# Designing a minibinder against small ribosomal subunit protein uS7c

Target sequence: MARKRISGKRVQPLDPKYQNSNVQNLVNHVLKLGKKQLAYRLVYKALELAESKTNQDAIEILDEAINQATPSTVVKARRIRGSAQQVPRDIKPETGKALAIRWLVSAARARTNVGMANKLANELIDASQGQGGAVRKRQETHRMAESNRQSAG

Starting binder sequence: GETEDERFERLLAEDLREAGFTDEEIARAVAKRPPDMSAEDWAYDIIFMQGQYEAELRAFLASQ

Backbone model:
Amino acid sequence: MARKRISGKRVQPLDPKYQNSNVQNLVNHVLKLGKKQLAYRLVYKALELAESKTNQDAIEILDEAINQATPSTVVKARRIRGSAQQVPRDIKPETGKALAIRWLVSAARARTNVGMANKLANELIDASQGQGGAVRKRQETHRMAESNRQSAG
Amino acid sequence: GETEDERFERLLAEDLREAGFTDEEIARAVAKRPPDMSAEDWAYDIIFMQGQYEAELRAFLASQ
């Protein structure tokens, strides 16, 4: 059976609760394959906790957290004259956003809070305020990119 | 009838089975819940490990 006759649009489904692509991308990063019912519940619980702790809209918190953690430039290892070197590379907004989501999830895991929902909520709140592990990762990445950005003249 | 702990244990088992974990691995996941942690929080921790660190999760479940 042919699977798709759609005109080339690659529109992923939106999450059923917030109808929001950032929420869906976060869920998909938590669990990429299989039945995602607990991944949805985890993310929704984290968003509810973030709202409860800040009295701010969960989607605004998430959007700002991603914005703060989104890099515009990364470093990439390349072989130059037989040695591995770090070379800066500007990246597209969509790629940067995916990295931000990955860094938010990774930074949340490293936190000492009880339970993954609390860890994720606190990382999102901190990132939305320009703090936290994901934002520090973005800052470090930008510093590395700048230090490796040389004028070859 | 189902308690919250029973519900999250069931949801955890369902998601792990879909991901290809054996009944033995699933039983160990349920049994390894710390006594002071709710089944909900435990399910979130396990699913997060499964999504991010599946090899580490399987090693954890295989350990005593």
């Amino acid at each position: 059976m042919a699977r798709k006759r759609i005109s080339g649009k690659r529109v992923q489904p939106l999450d059923p609760k917030y109808q929001n692509s950032n929420v869906q991308n976060l869920v998909n990063h938590v669990l990429k394959l299989g039945k995602k019912q607990l991944a949805y519940r985890l993310v929704y619980k984290a968003l509810e906790l973030a709202e409860s702790k800040t009295n701010q809209d969960a989607i605004e918190i998430l959007d700002e957290a991603i914005n703060q953690a989104t890099p515009s430039t990364v470093v990439k290892a390349r072989r130059i004259r037989g040695s591995a070197q770090q070379v800066p590379r500007d990246i597209k907004p969509e790629t940067g956003k995916a990295l931000a989501i990955r860094w938010l999830v990774s930074a949340a895991r490293a936190r000492t809070n009880v339970g993954m929902a609390n860890k994720l909520a606190n990382e999102l709140i901190d990132a939305s305020q320009g703090q936290g592990g994901a934002v520090r990762k973005r800052q470090e990445t930008h510093r590395m990119a700048e230090s490796n950005r040389q004028s070859a003249g | 009838g189902e308690t919250e702990d029973e519900r999250f244990e069931r949801l955890l088992a369902e998601d792990l089975r879909e991901a290809g974990f054996t009944d033995e691995e699933i039983a160990r996941a349920v049994a390894k819940r710390p006594p002071d942690m709710s089944a909900e929080d435990w399910a979130y921790d396990i699913i997060f490990m499964q999504g991010q660190y599946e090899a580490e999760l399987r090693a954890f479940l295989a350990s005593q």

Every structure here is computed, and every statement about binding rests on a prediction for the modelled interface, not on a measurement.

## The surface around target L38

The first candidate introduces L12W/Y44D into the starting design, our initial lead, and predicted binding is greatly reduced. In the lead, binder L12, in helix 1, rests on target L38, while binder Y44, in helix 3, lies against target R41, L42, K45 and A117. The candidate has no reliable bound model. Tryptophan may be too bulky, and aspartate, though opposite in charge to R41 and K45, cannot replace the broad face of a ring. Either mutation could be responsible.

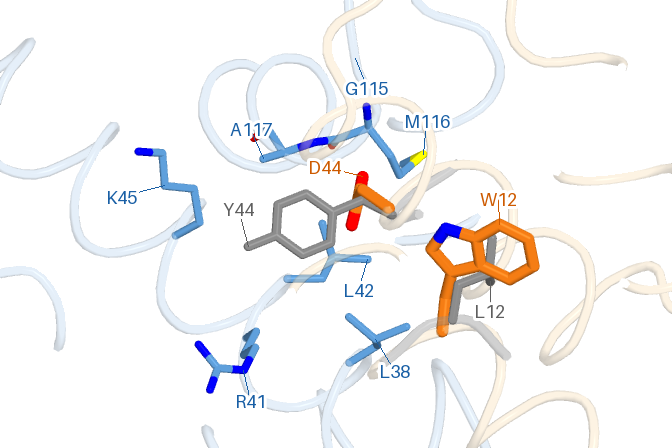
L12W/Y44D laid onto the lead's pose near target L38, R41, L42 and K45, with old side chains gray, new ones orange and target residues blue. Here and below, any dashes link polar atoms that lie close in one sampled model; only those that persist from model to model count as bonds in the text.

With L12I alone, predicted affinity decreases sharply. The lead's contact between binder L12 and target L38 gives way to an uncertain docking. Isoleucine is just as large and hydrophobic as leucine but branches closer to the backbone, which suggests that shape matters here.

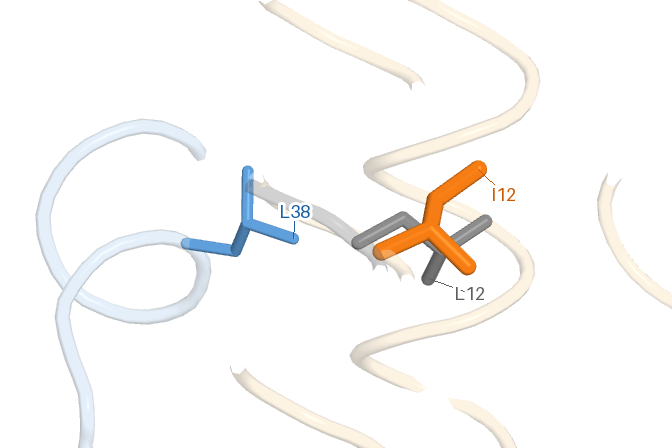
L12I superimposed on the lead's pose beside target L38.

L11E/G51E is a much poorer predicted binder. Binder L11 in helix 1 ordinarily touches target L38 and R41, and G51 in helix 3 just grazes target V30 and L31. No convincing complex emerges with the glutamates. Both would bring charge near hydrophobic side chains, a plausible cost that cannot be assigned to one or the other.

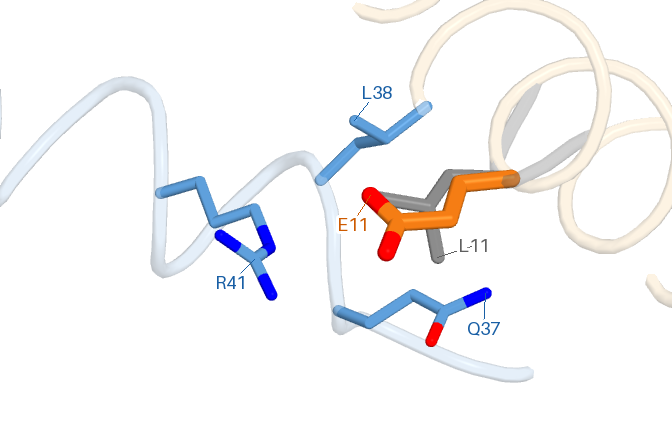
L11E placed on the lead's pose, with target Q37, L38 and R41.

The next candidate, F8L/E40R, is predicted to bind far more weakly. Binder F8 in helix 1 leans on target L38, and E40 in helix 3 lies at the edge of contact with target K45. The candidate's placement is unresolved. Leucine may cover L38 less well than a ring does, and arginine would face a lysine of like charge.

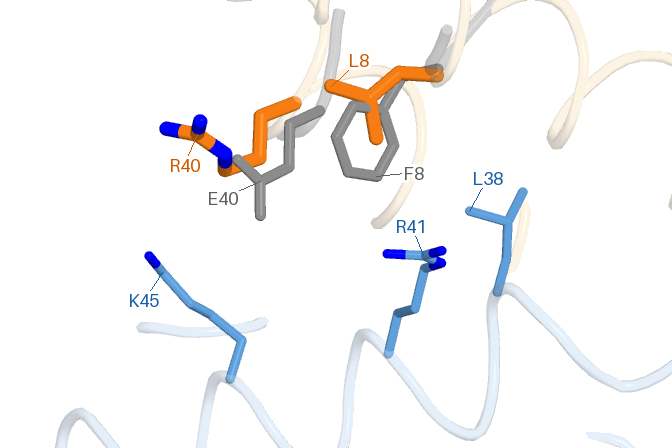
F8L/E40R overlaid on the lead's pose near target L38, R41 and K45.

Predicted binding is also strongly reduced by L11V/F48M, which leaves no trustworthy binding mode. In the lead, binder F48 reaches from helix 3 to target L42, V105, R109 and M116. Flexible methionine may fill this patch less well than a rigid ring, and valine may fall short of target L38 and R41. Their effects are not separated.

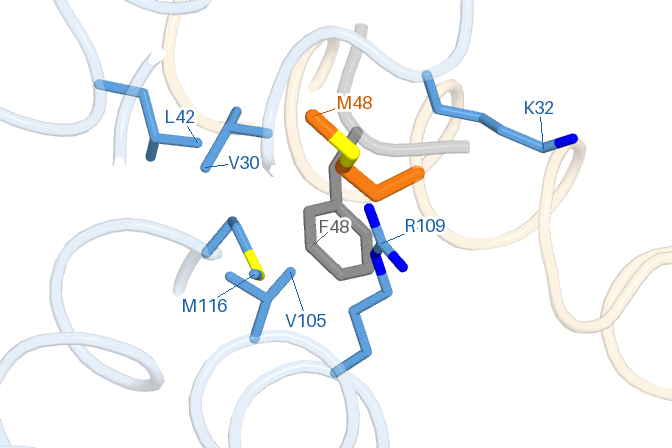
F48M with target L42, V105, R109 and M116.

F8A, on its own, is predicted to bind much worse. A methyl group replaces the ring that lay on target L38, and the complex is no longer modelled with confidence. Alanine generally suits helices, so lost packing is the likelier explanation.

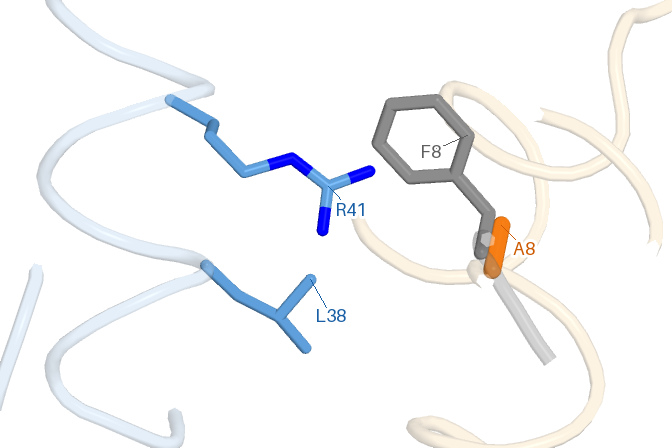
F8A beside target L38 and R41.

The mutation I47L causes a large decrease in predicted affinity. Binder I47 meets target L38 from helix 3, whereas the leucine version finds no dependable docking. As at position 12, the exchange preserves size and hydrophobicity, so the site may be sensitive to where the side chain branches.

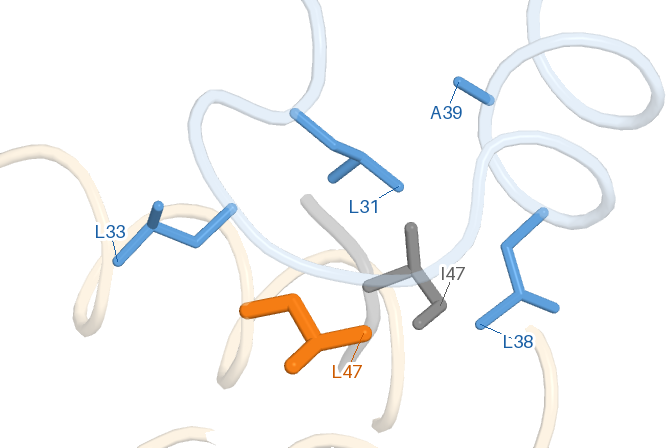
I47L among target L31, L33, L38 and A39.

Combining L12F/Q52D gives a far poorer predicted binder. In the lead, Q52 in helix 3 hydrogen-bonds to the backbone of target H29 and V30 and touches V105. The candidate's orientation is uncertain. Aspartate is shorter and lacks the amide hydrogen-bond donor, while phenylalanine at position 12 may fit target L38 badly; both could contribute.

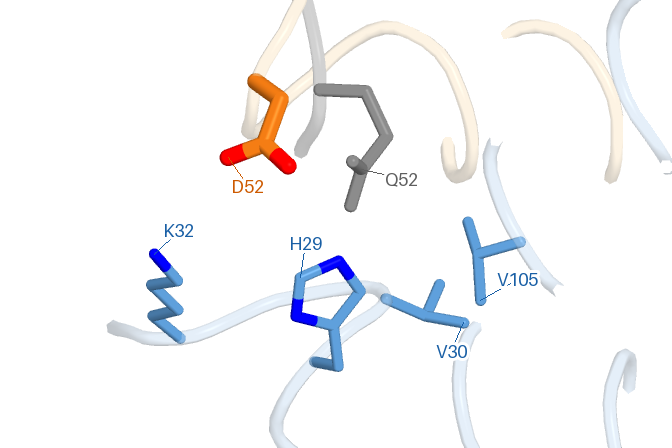
Q52D laid onto the lead's pose near target H29, V30 and V105.

For L11A/E18K, predicted binding is heavily reduced, again without a credible complex. Alanine would give up much of binder L11's contact with target L38 and R41. Binder E18, further along helix 1, adjoins target G34 and K35, so lysine there could add repulsion.

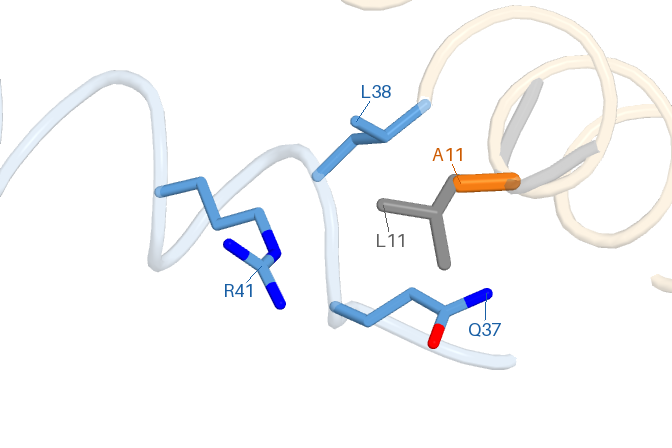
L11A superimposed on the lead's pose, with target Q37, L38 and R41.

With F8Y/I47V, predicted affinity increases. Binder Y8 retains the ring's contact with target L38, and now also packs against and hydrogen-bonds to target R41. Binder V47 still touches L38, keeping isoleucine's branching in a smaller side chain. The tyrosine hydroxyl offers an attractive explanation, but neither mutation is tested alone. Both are carried forward in the current lead.

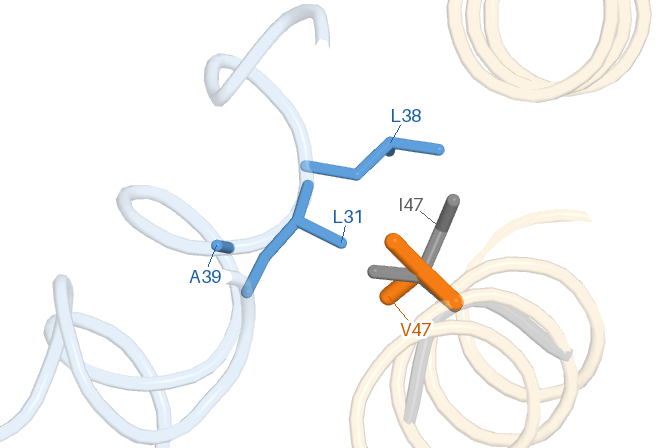
I47V beside target L31, L38 and A39.

## Helix 1 and the polar rim

D15E makes the current lead a poorer predicted binder. Binder D15, in helix 1, fits against target K35, Q37 and L38, hydrogen-bonding to Q37 and to the backbone of L38. E15 keeps only the packing against L38, and binder E14 also loses its hydrogen bond to Q37. The charge is the same, so the extra methylene probably displaces the carboxylate from its partners.

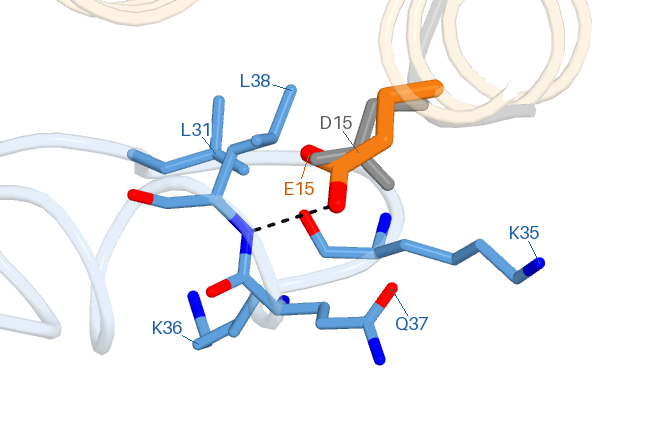
D15E near target K35, Q37 and L38.

Y8H/L12T is predicted to bind far worse, and its position on the target cannot be established. The current lead uses both binder residues to cover target L38, with Y8 also bonding to R41. Histidine and threonine are smaller and less hydrophobic, so together they probably cover this surface poorly.

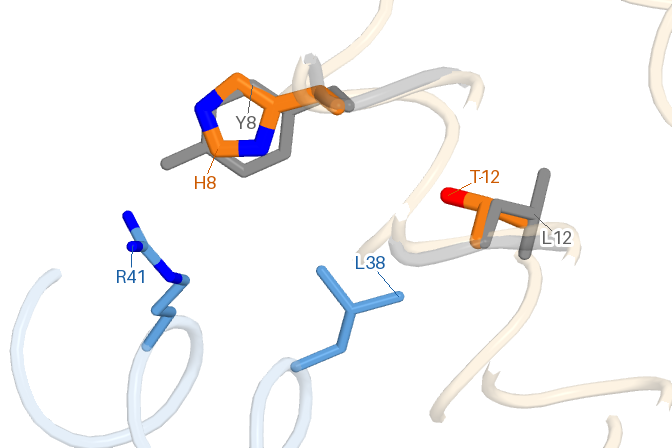
Y8H/L12T overlaid on the lead's pose beside target L38 and R41.

Predicted binding is improved by D36N. This binder loop position has no persistent contact with the target as either aspartate or asparagine, so the contacts do not explain the gain. The mutation joins the current lead.

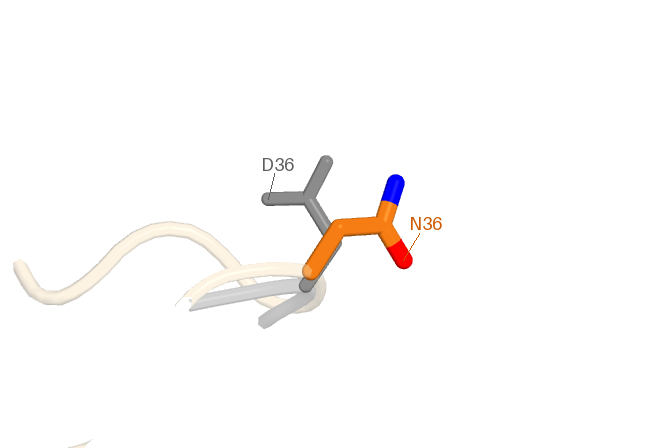
D36N, with no target residue near enough to draw.

The same substitution in helix 3, D45N, decreases predicted affinity. Both D45 and N45 of the binder hydrogen-bond to the backbone of target M116. A charged carboxylate may be the stronger acceptor, although the contacts themselves show no difference.

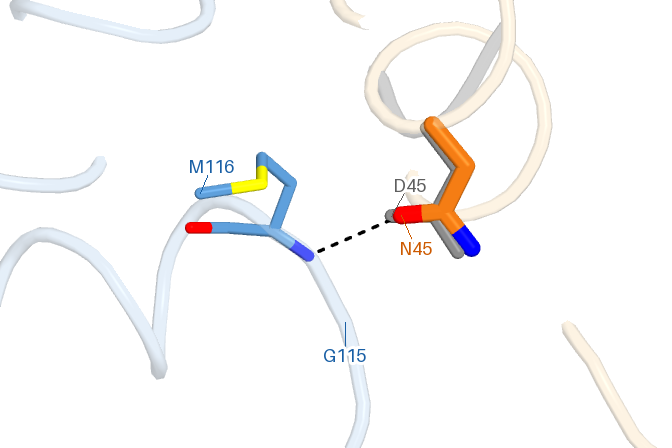
D45N beside target G115 and M116.

The candidate D15E/E24D is predicted to bind much more weakly and yields no reliable complex. Lengthening binder D15 may again disrupt its bonds to target Q37 and L38. Binder E24, in helix 2, has no lasting target contact. Aspartate there might destabilize the helix, but its share in the result is unknown.

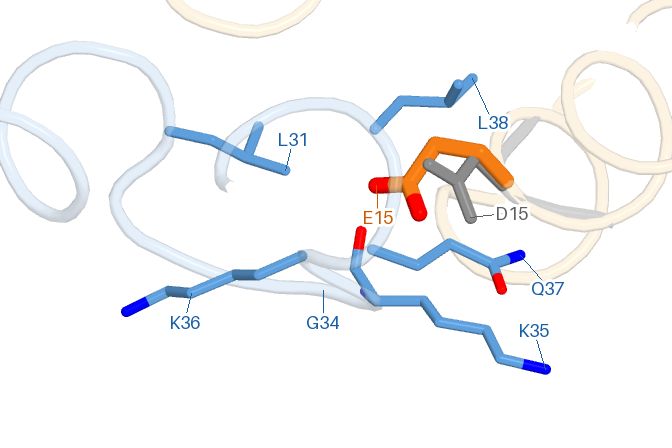
D15E placed on the lead's pose near target K35, Q37 and L38.

D15T/D45N likewise brings a steep decrease in predicted affinity, with the docking left in doubt. It neutralizes the binder aspartates that bond to the target backbone at L38 and M116. D45N is already unfavorable alone, and threonine may add to the cost by failing to reproduce the hydrogen bonds of D15.

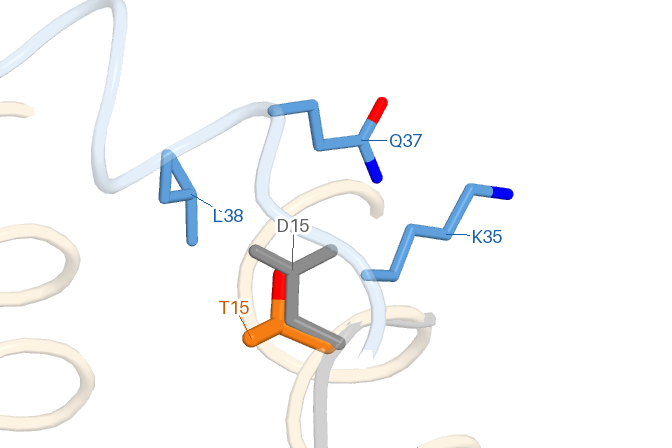
D15T laid onto the lead's pose, with target K35, Q37 and L38.

## Helix 3 and the margins of the interface

D15E/Q50L is a better predicted binder. Binder Q50, in helix 3, only brushes target L31, whereas L50 packs against it, pairing leucine with leucine. Meanwhile, E15 gives up the hydrogen bonds of D15 and merely skims the target. Binder E14 loses its salt bridge to target K35 and its hydrogen bond to Q37, and binder E18 no longer touches K35.

Since D15E alone is unfavorable in an earlier lead, the new hydrophobic contact plausibly outweighs these polar losses. Q50L is not tested by itself, however, so this remains an inference. The current lead takes on both mutations.

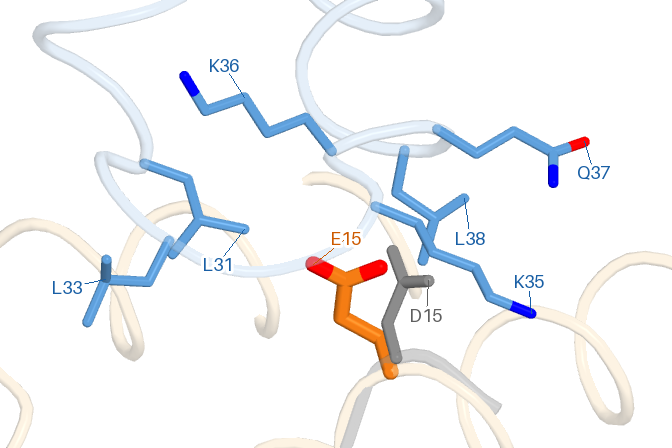
D15E with target L31, K35, Q37 and L38.

With D41A, predicted binding is essentially unchanged. Although binder position 41 lies in helix 3, neither side chain engages the target consistently, which fits its tolerance of the lost charge. The current lead keeps D41.

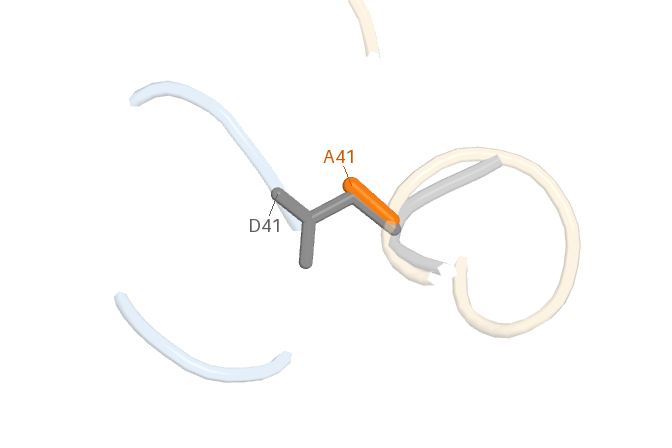
D41A, with no target residue within drawing range.

R28L/Y53S also leaves predicted affinity about the same. Binder position 28, in helix 2, has no regular target contact before or after. In the loop following helix 3, S53 loses the contact that Y53 makes with target R109. Binder Q52 also loses its hydrogen bond to the backbone of target V30, while binder E18 regains contact with K35. These shifts may offset one another or simply matter little. Neither mutation is retained.

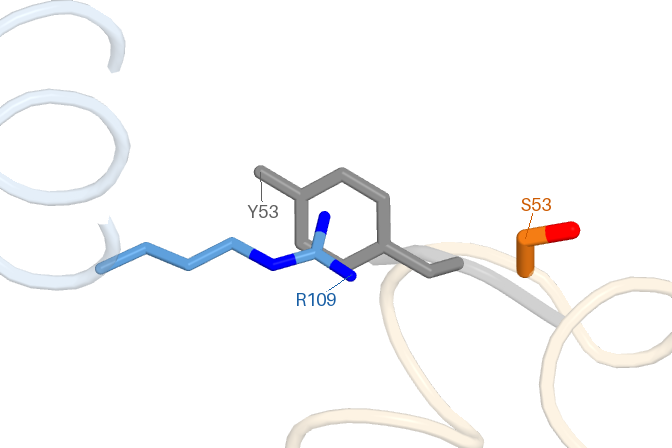
Y53S beside target R109.

## What the target wants from a binder

The best design overall is the lead completed by D15E/Q50L. It carries F8Y/D15E/D36N/I47V/Q50L, has a confidently modelled interface, and is predicted to bind far more tightly than the starting design.

Final binder sequence: GETEDERYERLLAEELREAGFTDEEIARAVAKRPPNMSAEDWAYDIVFMLGQYEAELRAFLASQ

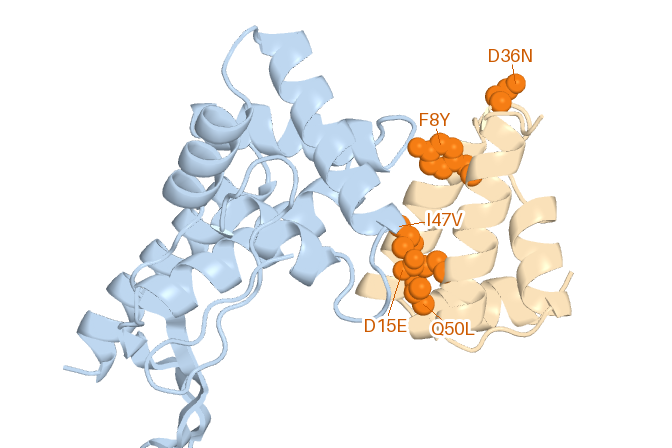
The final complex, with the target pale blue, the binder pale orange and side chains that differ from the start shown as orange spheres.

Above all, the predictions favor a closely fitted hydrophobic surround for target L38, supplied by binder Y8, L11, L12, A43 and V47. They prefer a large aromatic ring at position 8, where tyrosine can also bond to target R41, leucine at 11 and 12, and a beta-branched side chain at 47.

Along binder helix 3, they favor Y44 against target R41, L42 and K45, F48 against target L42, V105, R109 and M116, and L50 against target L31. Binder D45 and Q52 add hydrogen bonds to the target backbone, at M116 and at H29 and V30 respectively. The evidence for positions 11, 44, 48, 50 and 52 comes only from paired mutations. Away from the interface, asparagine is preferred to aspartate at binder position 36, for reasons the contacts do not reveal.

The predictions argue against stripping the ring from binder position 8, exchanging leucine and isoleucine at 12 or 47, and neutralizing D45. They also caution against disturbing the hydrogen bonds of binder D15 without a gain elsewhere: glutamate there is favored only in combination with L50.